User: How does the starting nanobody sit on its target, bacterial L-rhamnose mutarotase?

Target: MERVASIMYLYPGNKEEYKKRHDELWPEMKEALKAHGAANYSIFLDEKTDTLFAYVEVEDKAIYDKIAETEICQKWWKYMAPIMKSNPNNSPVAVDLKEVFYLA

Nanobody: EVQLVESGGGLVQPGGSLRLSCTTSTSLSSIIYMGWYRQAPGKQRELVASIIDTGITTYADSMKGRFTISRDNARNTVFLEMNNLTTEDTAVYYCNAMRMSASGSVDDYWGQGTQVTVSS

The two are predicted to dock like this:
């Protein structure tokens, strides 16, 4: 399992909507995440800056990254793009974080 | 199996207004996303406006407050009110919808498009 962390950026005023959409995560999107080896997926919000911190454990990062090529992930991105900072292809703008400490 | 029927396109003078309608063959209660897109000759299809099931709307920057998207759940219809039209708004306008099935699959549907022509 690889540990992957990143930050993303929520548009102001959308914290409750962001939580609602994830509480109601599409079953097909959930299955796609599982099929690409994702587990223990948590997203945290810094409410002062509207910064989202994502953490996920993946079996293989290269396989996980292929989720971006699926139709369901692209539909999810299109759905989410209006409330968060997004690239032209609707993917969320994200910054990969480096792991600097781990305690098992 | 969701049918989307656009109407309201046509020829209009610069500065004029049009109201596009998109009627769905199913209740909007299962429609999680509705969008209006447009495509001018030689250009890529681009988002004009979208509205989701919670009522949040989004507009492309170039619409600058000229366009308004809304939905009427009782009539299974989504509208695009277009004001202050210019020749750059000439395009085929497409209705798009995403529907969640009972099994949790999400399907993407497109209408056939309606022509909007802005010309003096």
């Amino acid at each position: 399992m690889e540990r992957v962390a990143s930050i993303m950026y929520l548009y102001p005023g959308n914290k409750e909507e962001y939580k609602k959409r994830h509480d109601e995560l599409w079953p097909e999107m959930k299955e796609a995440l599982k099929a690409h080896g994702a587990a223990n997926y948590s997203i945290f919000l810094d409410e002062k800056t509207d910064t989202l911190f994502a953490y996920v454990e993946v079996e293989d990062k290269a396989i996980y990254d292929k989720i971006a090529e699926t139709e369901i992930c692209q539909k999810w991105w299109k759905y989410m793009a209006p409330i968060m900072k997004s690239n032209p292809n609707n993917s969320p703008v994200a910054v990969d974080l480096k792991e600097v400490f781990y305690l098992a | 199996e969701v049918q989307l029927v656009e109407s309201g396109g046509g020829l209009v003078q610069p500065g004029g207004s049009l109201r596009l309608s998109c009627t769905t063959s199913t209740s909007l209660s299962s429609i999680i996303y509705m969008g209006w897109y447009r495509q001018a000759p030689g250009k890529q299809r681009e988002l004009v406006a979208s509205i989701i099931d919670t009522g949040i709307t989004t507009y492309a920057d170039s619409m600058k407050g000229r366009f308004t998207i809304s939905r009427d759940n009782a009539r299974n219809t989504v509208f695009l009110e277009m004001n202050n039209l210019t020749t750059e708004d000439t395009a085929v306008y497409y209705c798009n919808a995403m529907r969640m099935s009972a099994s949790g699959s999400v399907d993407d549907y497109w209408g056939q498009g309606t022509q909007v022509t802005v010309s003096s």

Model: Every structure and binding effect here is computed, not measured. Numbering is sequential along each chain, not by an antibody scheme.

The binder lies against a mostly helical surface. CDR1 meets target W26 and K78, CDR2 reaches target E17, Y79, P82 and I83, and CDR3 covers target W26, E28, I72, K75 and K78. Each variant is compared with the reference, the best design so far.

User: Binder M100 rests on target W26, while its CDR3 neighbors S103, S105 and D107 graze target P27, E28 and K75. Does M100->L/S103->G/S105->A/D107->N push predicted affinity up or down?

Model: Far down, with no reliable pose. No single substitution can be blamed.

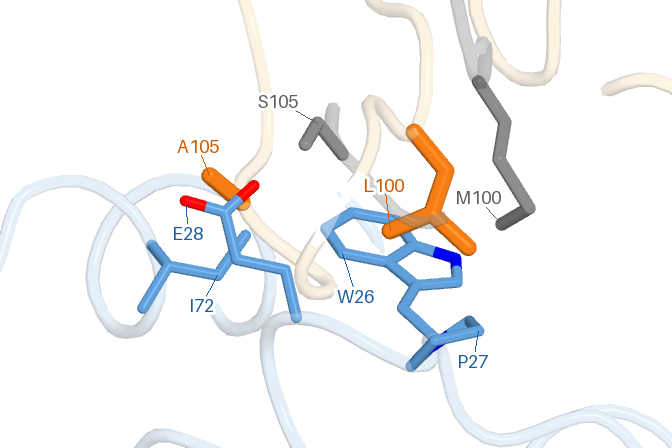
M100->L/S105->A overlaid on the starting pose near target W26, P27 and E28, with old side chains gray, new ones orange and target residues blue. In every panel, a dashed line is a polar contact in that particular model; a bond that most other predictions lack is treated as absent in the text.

User: Binder I32 touches target W26, I52 touches Y79, M98 touches K75, K78 and Y79, and S105 grazes E28. Does I32->V/I52->T/M98->L/S105->L reduce the modelled hold?

Model: No, it becomes firmer, and this is the new reference. V32 adds target Y79, L105 packs against E28, and L98 gives up Y79. Binder T52 and T54 both gain hydrogen bonds to target R21. A hydroxyl plausibly suits that arginine better than isoleucine does, though the substitutions share the credit.

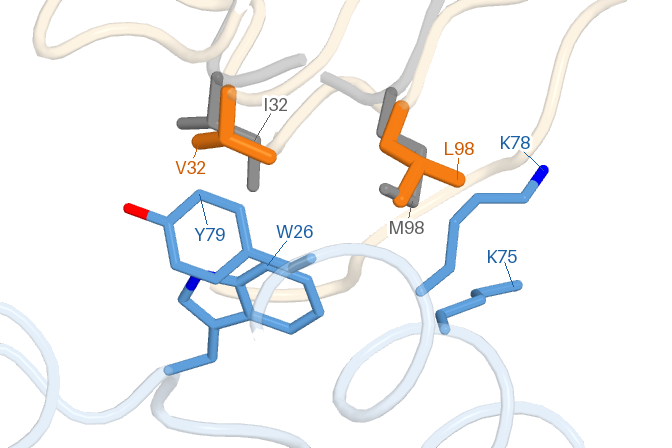
M98->L/I32->V beside target W26, K75, K78 and Y79.

User: Binder Y33 lies against target K78 and Y79. Is Y33->G predicted to be a weaker or stronger partner?

Model: Much weaker, without a dependable pose. Removing the ring probably leaves a gap.

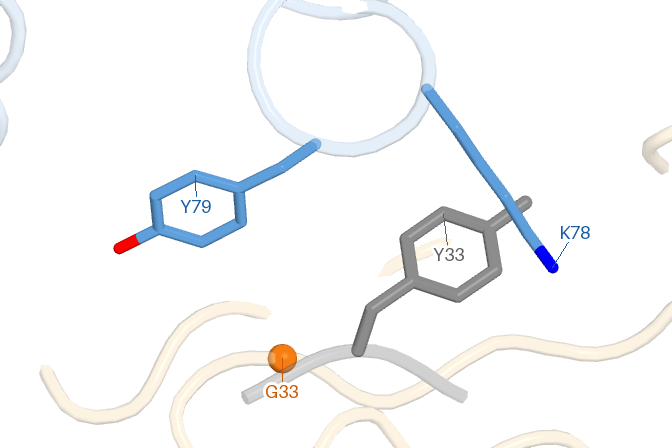
Y33->G beside target K78 and Y79.

User: Binder D53 hydrogen-bonds to target Y79, G104 bonds backbone-to-backbone with E28, L105 touches E28, and D107 grazes K75. Does D53->E/G104->A/L105->A/D107->E improve predicted binding?

Model: No, it declines. E53 keeps its bond, but the backbone bond and T54's bond to target R21 disappear, and A105 hardly reaches E28. These losses may outweigh new packing on target Y79 and P27.

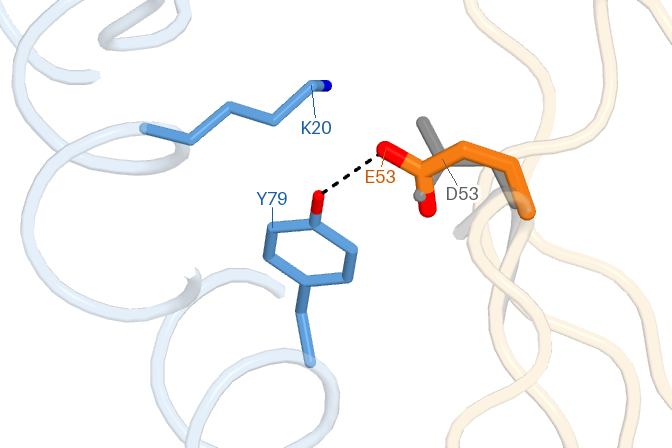
D53->E beside target K20 and Y79.

User: Binder V32 nestles against target W26 and Y79. Does V32->F push computed affinity up or down?

Model: Far down. F32 keeps both partners, but binder Y33 loses target Y79, I56 shifts from E17 to P82, and G104 loses its backbone bond. The bulky ring seems to displace the binder.

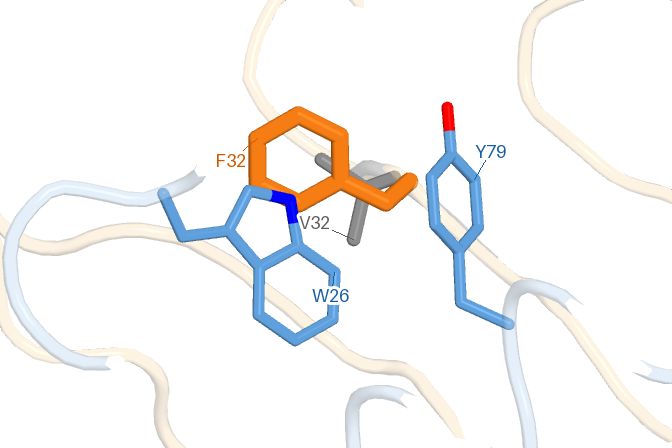
V32->F beside target W26 and Y79.

User: Binder D53 bonds to target Y79, T54 to E17 and R21, and N96 to K78, while D107 grazes K75. Does D53->E/T54->W/N96->I/D107->S reduce the predicted hold?

Model: Yes, greatly, and no credible pose emerges. Replacing two polar anchors with hydrophobic groups is a plausible cause.

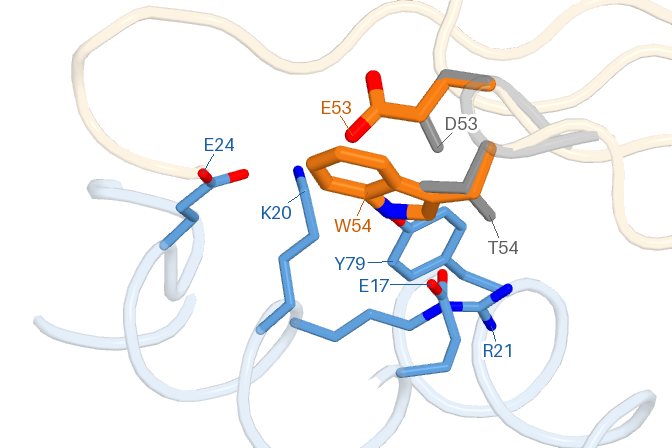
T54->W/D53->E overlaid on the reference pose near target E17, R21 and Y79.

User: Binder G104 bonds to the backbone of target E28. Is G104->I weaker or stronger in the model?

Model: Much weaker, although the bond survives. The contacts don't explain it, but the loop may need glycine's backbone freedom.

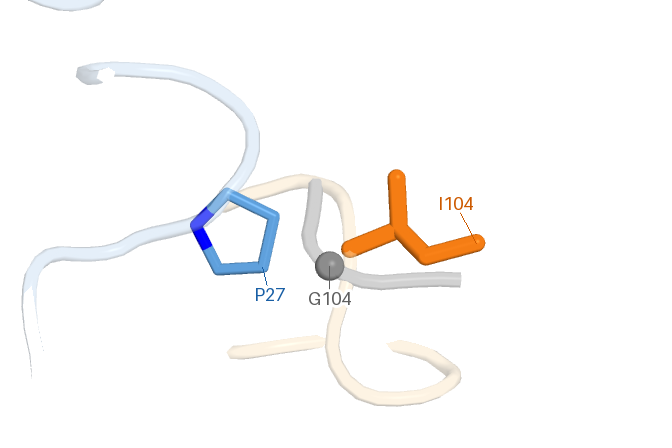
G104->I beside target P27.

User: Binder L98 lies along target K75 and K78, and D107 grazes K75. Does L98->H/D107->E improve predicted binding?

Model: No, it falls sharply, leaving the pose uncertain. E107 appeared earlier with a pose intact, so suspicion falls on histidine, which may suit the lysines' hydrocarbon stems poorly.

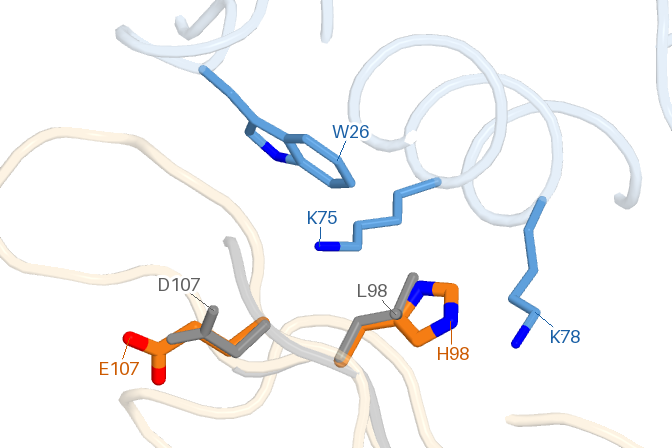
L98->H/D107->E overlaid on the reference pose near target W26, K75 and K78.

User: Binder V32 touches target W26 and Y79, and T54 bonds to E17 and R21. Does V32->L/T54->E push predicted affinity up or down?

Model: Far down, with no settled pose. Leucine may fit badly, or glutamate may repel target E17.

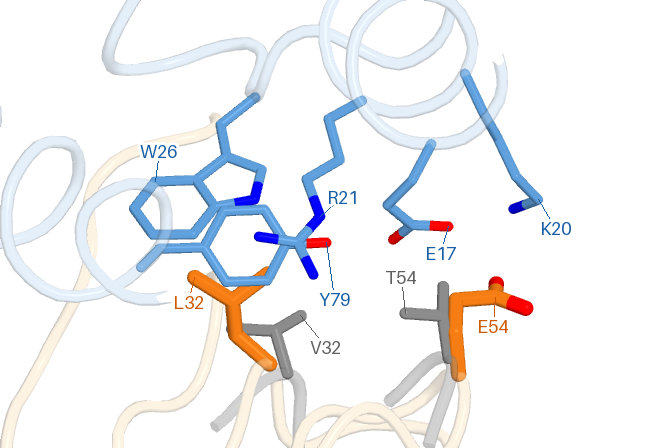
V32->L/T54->E overlaid on the reference pose near target E17, R21, W26 and Y79.

User: Binder Y33 touches target K78 and Y79, S50 grazes P82, T58 rests on P82, and L105 meets E28. Does Y33->Q/S50->V/T58->I/L105->Y reduce the modelled hold?

Model: Yes, it is reduced despite new contacts. Q33 bonds to target R21 and the Y79 backbone, V50 and I58 cover P82, and Y105 bonds to E31. However, position 33 leaves target K78, and binder T52 and D53 lose their bonds to R21 and Y79, which may matter more.

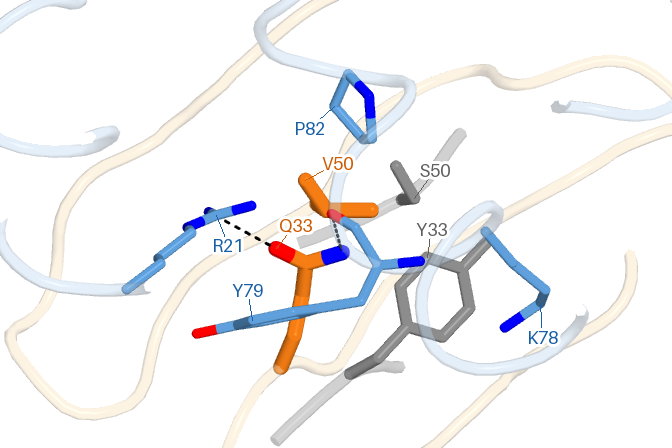
Y33->Q/S50->V beside target R21, K78, Y79 and P82.

User: Binder M100 touches target W26 and P27. Is M100->V predicted to be weaker or stronger?

Model: Apparently neither, so the reference stays. V100 keeps only W26, suggesting that P27 contact is dispensable.

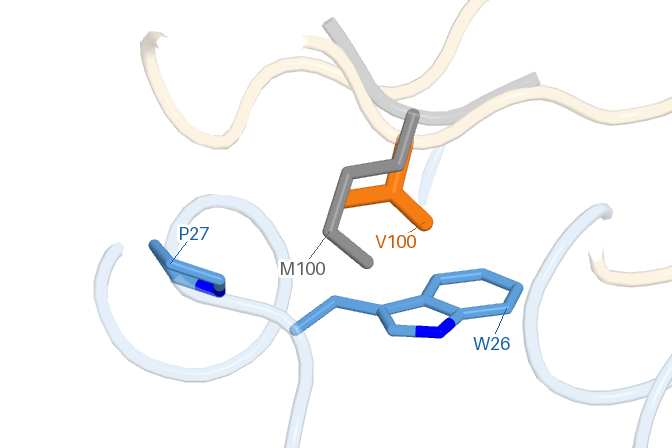
M100->V beside target W26 and P27.

User: At that same site, does M100->L improve predicted binding?

Model: Yes, and it becomes the reference. L100 also keeps only target W26, while binder D53 gains packing on Y79. Leucine may fit the tryptophan better than shorter valine or flexible methionine. The first variant's collapse therefore probably involved its other substitutions or its different background.

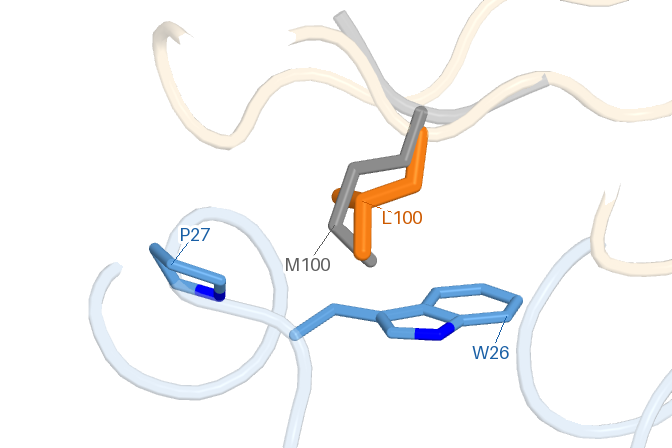
M100->L beside target W26 and P27.

User: Binder V32 sits against target W26 and Y79. Does V32->S push computed affinity up or down?

Model: Far down, with no trustworthy pose. Serine is probably too small and polar for these rings, just as phenylalanine seems too large.

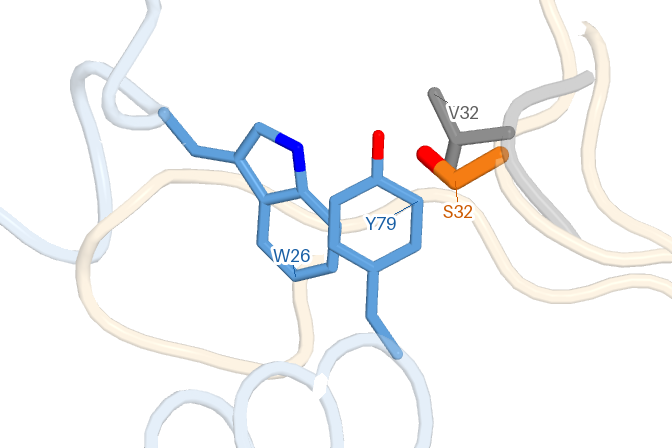
V32->S overlaid on the reference pose near target W26 and Y79.

User: Binder V106 touches target W26, I72 and K75, with backbone hydrogen bonds to E28 and K75. Does V106->K reduce the predicted hold?

Model: Yes, drastically, and the pose is no longer reliable. A long, charged chain probably cannot settle into this largely nonpolar niche beside another lysine.

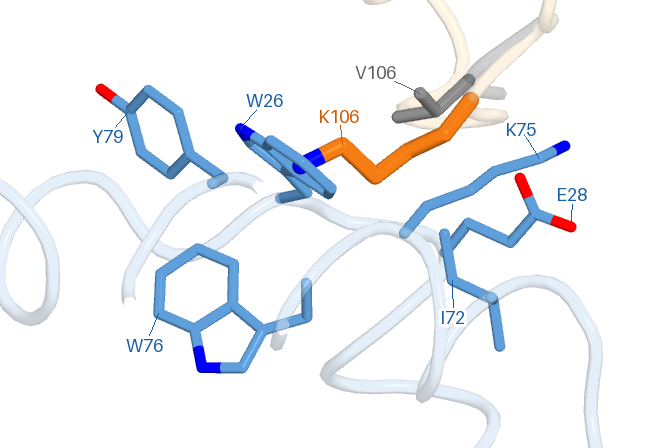
V106->K overlaid on the reference pose near target W26, E28, I72 and K75.

User: With L100 present, binder G104 still bonds to target E28. Is G104->I now modelled as weaker or stronger?

Model: Much weaker again. I104 keeps the bond and touches target P27, but binder T52 and D53 lose packing on R21 and Y79. Strain in the loop may shift the whole binder.

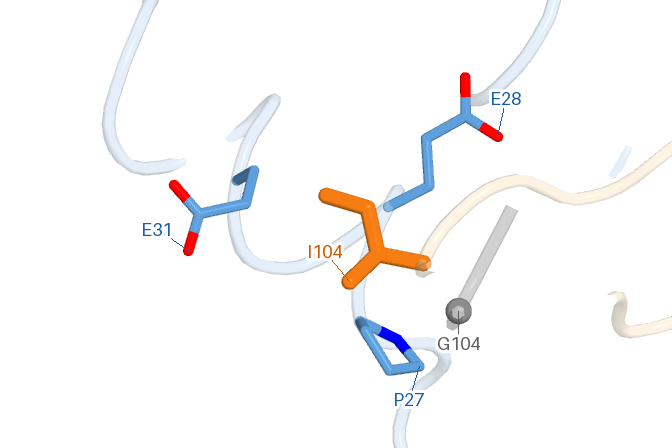
G104->I beside target P27, E28 and E31.

User: Binder Y33 rests on target K78, and V106 sits among W26, I72 and K75. Does Y33->I/V106->T improve predicted binding?

Model: No, it drops steeply, without a convincing pose. Either the lost ring or a hydroxyl in valine's niche could be responsible.

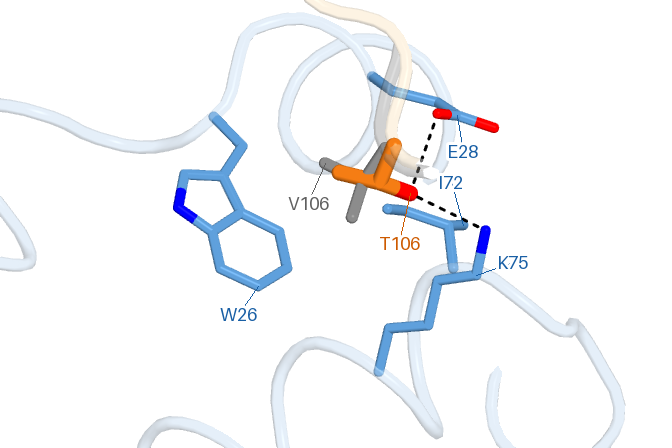
V106->T overlaid on the reference pose near target W26, E28, I72 and K75.

User: Binder T54 bonds to target E17 and R21 and packs against E17, while T58 grazes P82. Does T54->S/T58->R push predicted affinity up or down?

Model: Up, making this the reference. S54 keeps both bonds without the packing, and R58 lies on target P82 and bonds to N90. Arginine's reach may explain the gain, but neither substitution is tested alone.

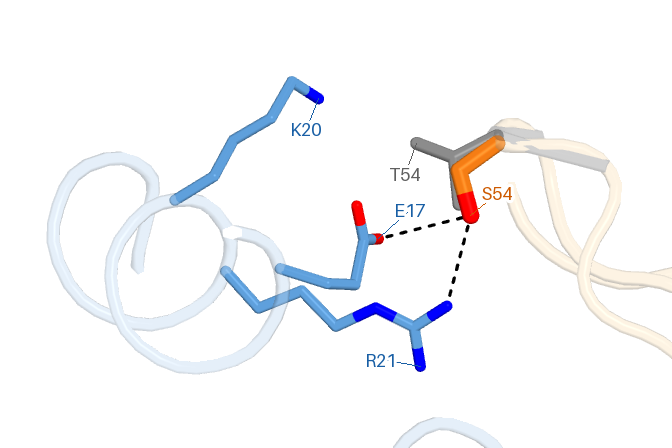
T54->S beside target E17, K20 and R21.

User: Which design is best overall, and what does this target want?

Model: The best carries I32->V/I52->T/T54->S/T58->R/M98->L/M100->L/S105->L. It is predicted to bind far better than the start, with a confidently modelled interface.

Final sequence: EVQLVESGGGLVQPGGSLRLSCTTSTSLSSIVYMGWYRQAPGKQRELVASITDSGITRYADSMKGRFTISRDNARNTVFLEMNNLTTEDTAVYYCNALRLSASGLVDDYWGQGTQVTVSS

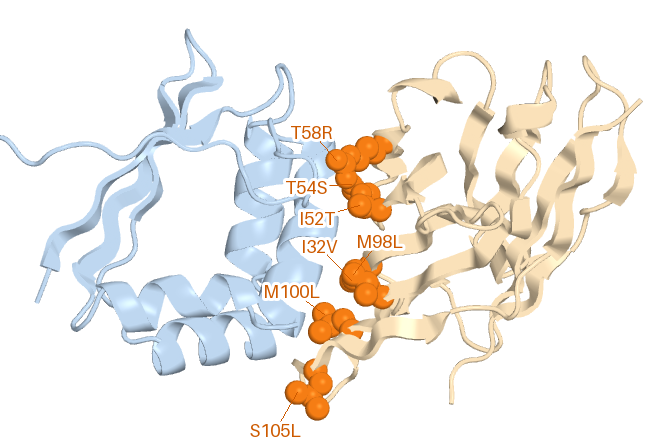
The final complex, with the target pale blue, the binder pale orange and side chains that differ from the start as orange spheres.

The predictions favor compact hydrophobic binder residues around target W26, Y79 and the lysine stems: V32, L98, L100 and V106. They favor keeping binder Y33 and N96 against target K78, and G104 at target E28.

In CDR2 they favor small hydroxyl side chains at binder 52 and 54 for target R21 and E17, with D53 bonding to target Y79. Binder R58, reaching target N90, and L105, on target E28, also feature, though their support comes only from combined substitutions.

They disfavor a bulky or polar residue at binder 32, stripping the ring from 33, isoleucine at 104, lysine at 106, and new contacts gained at the expense of the CDR2 hydrogen bonds.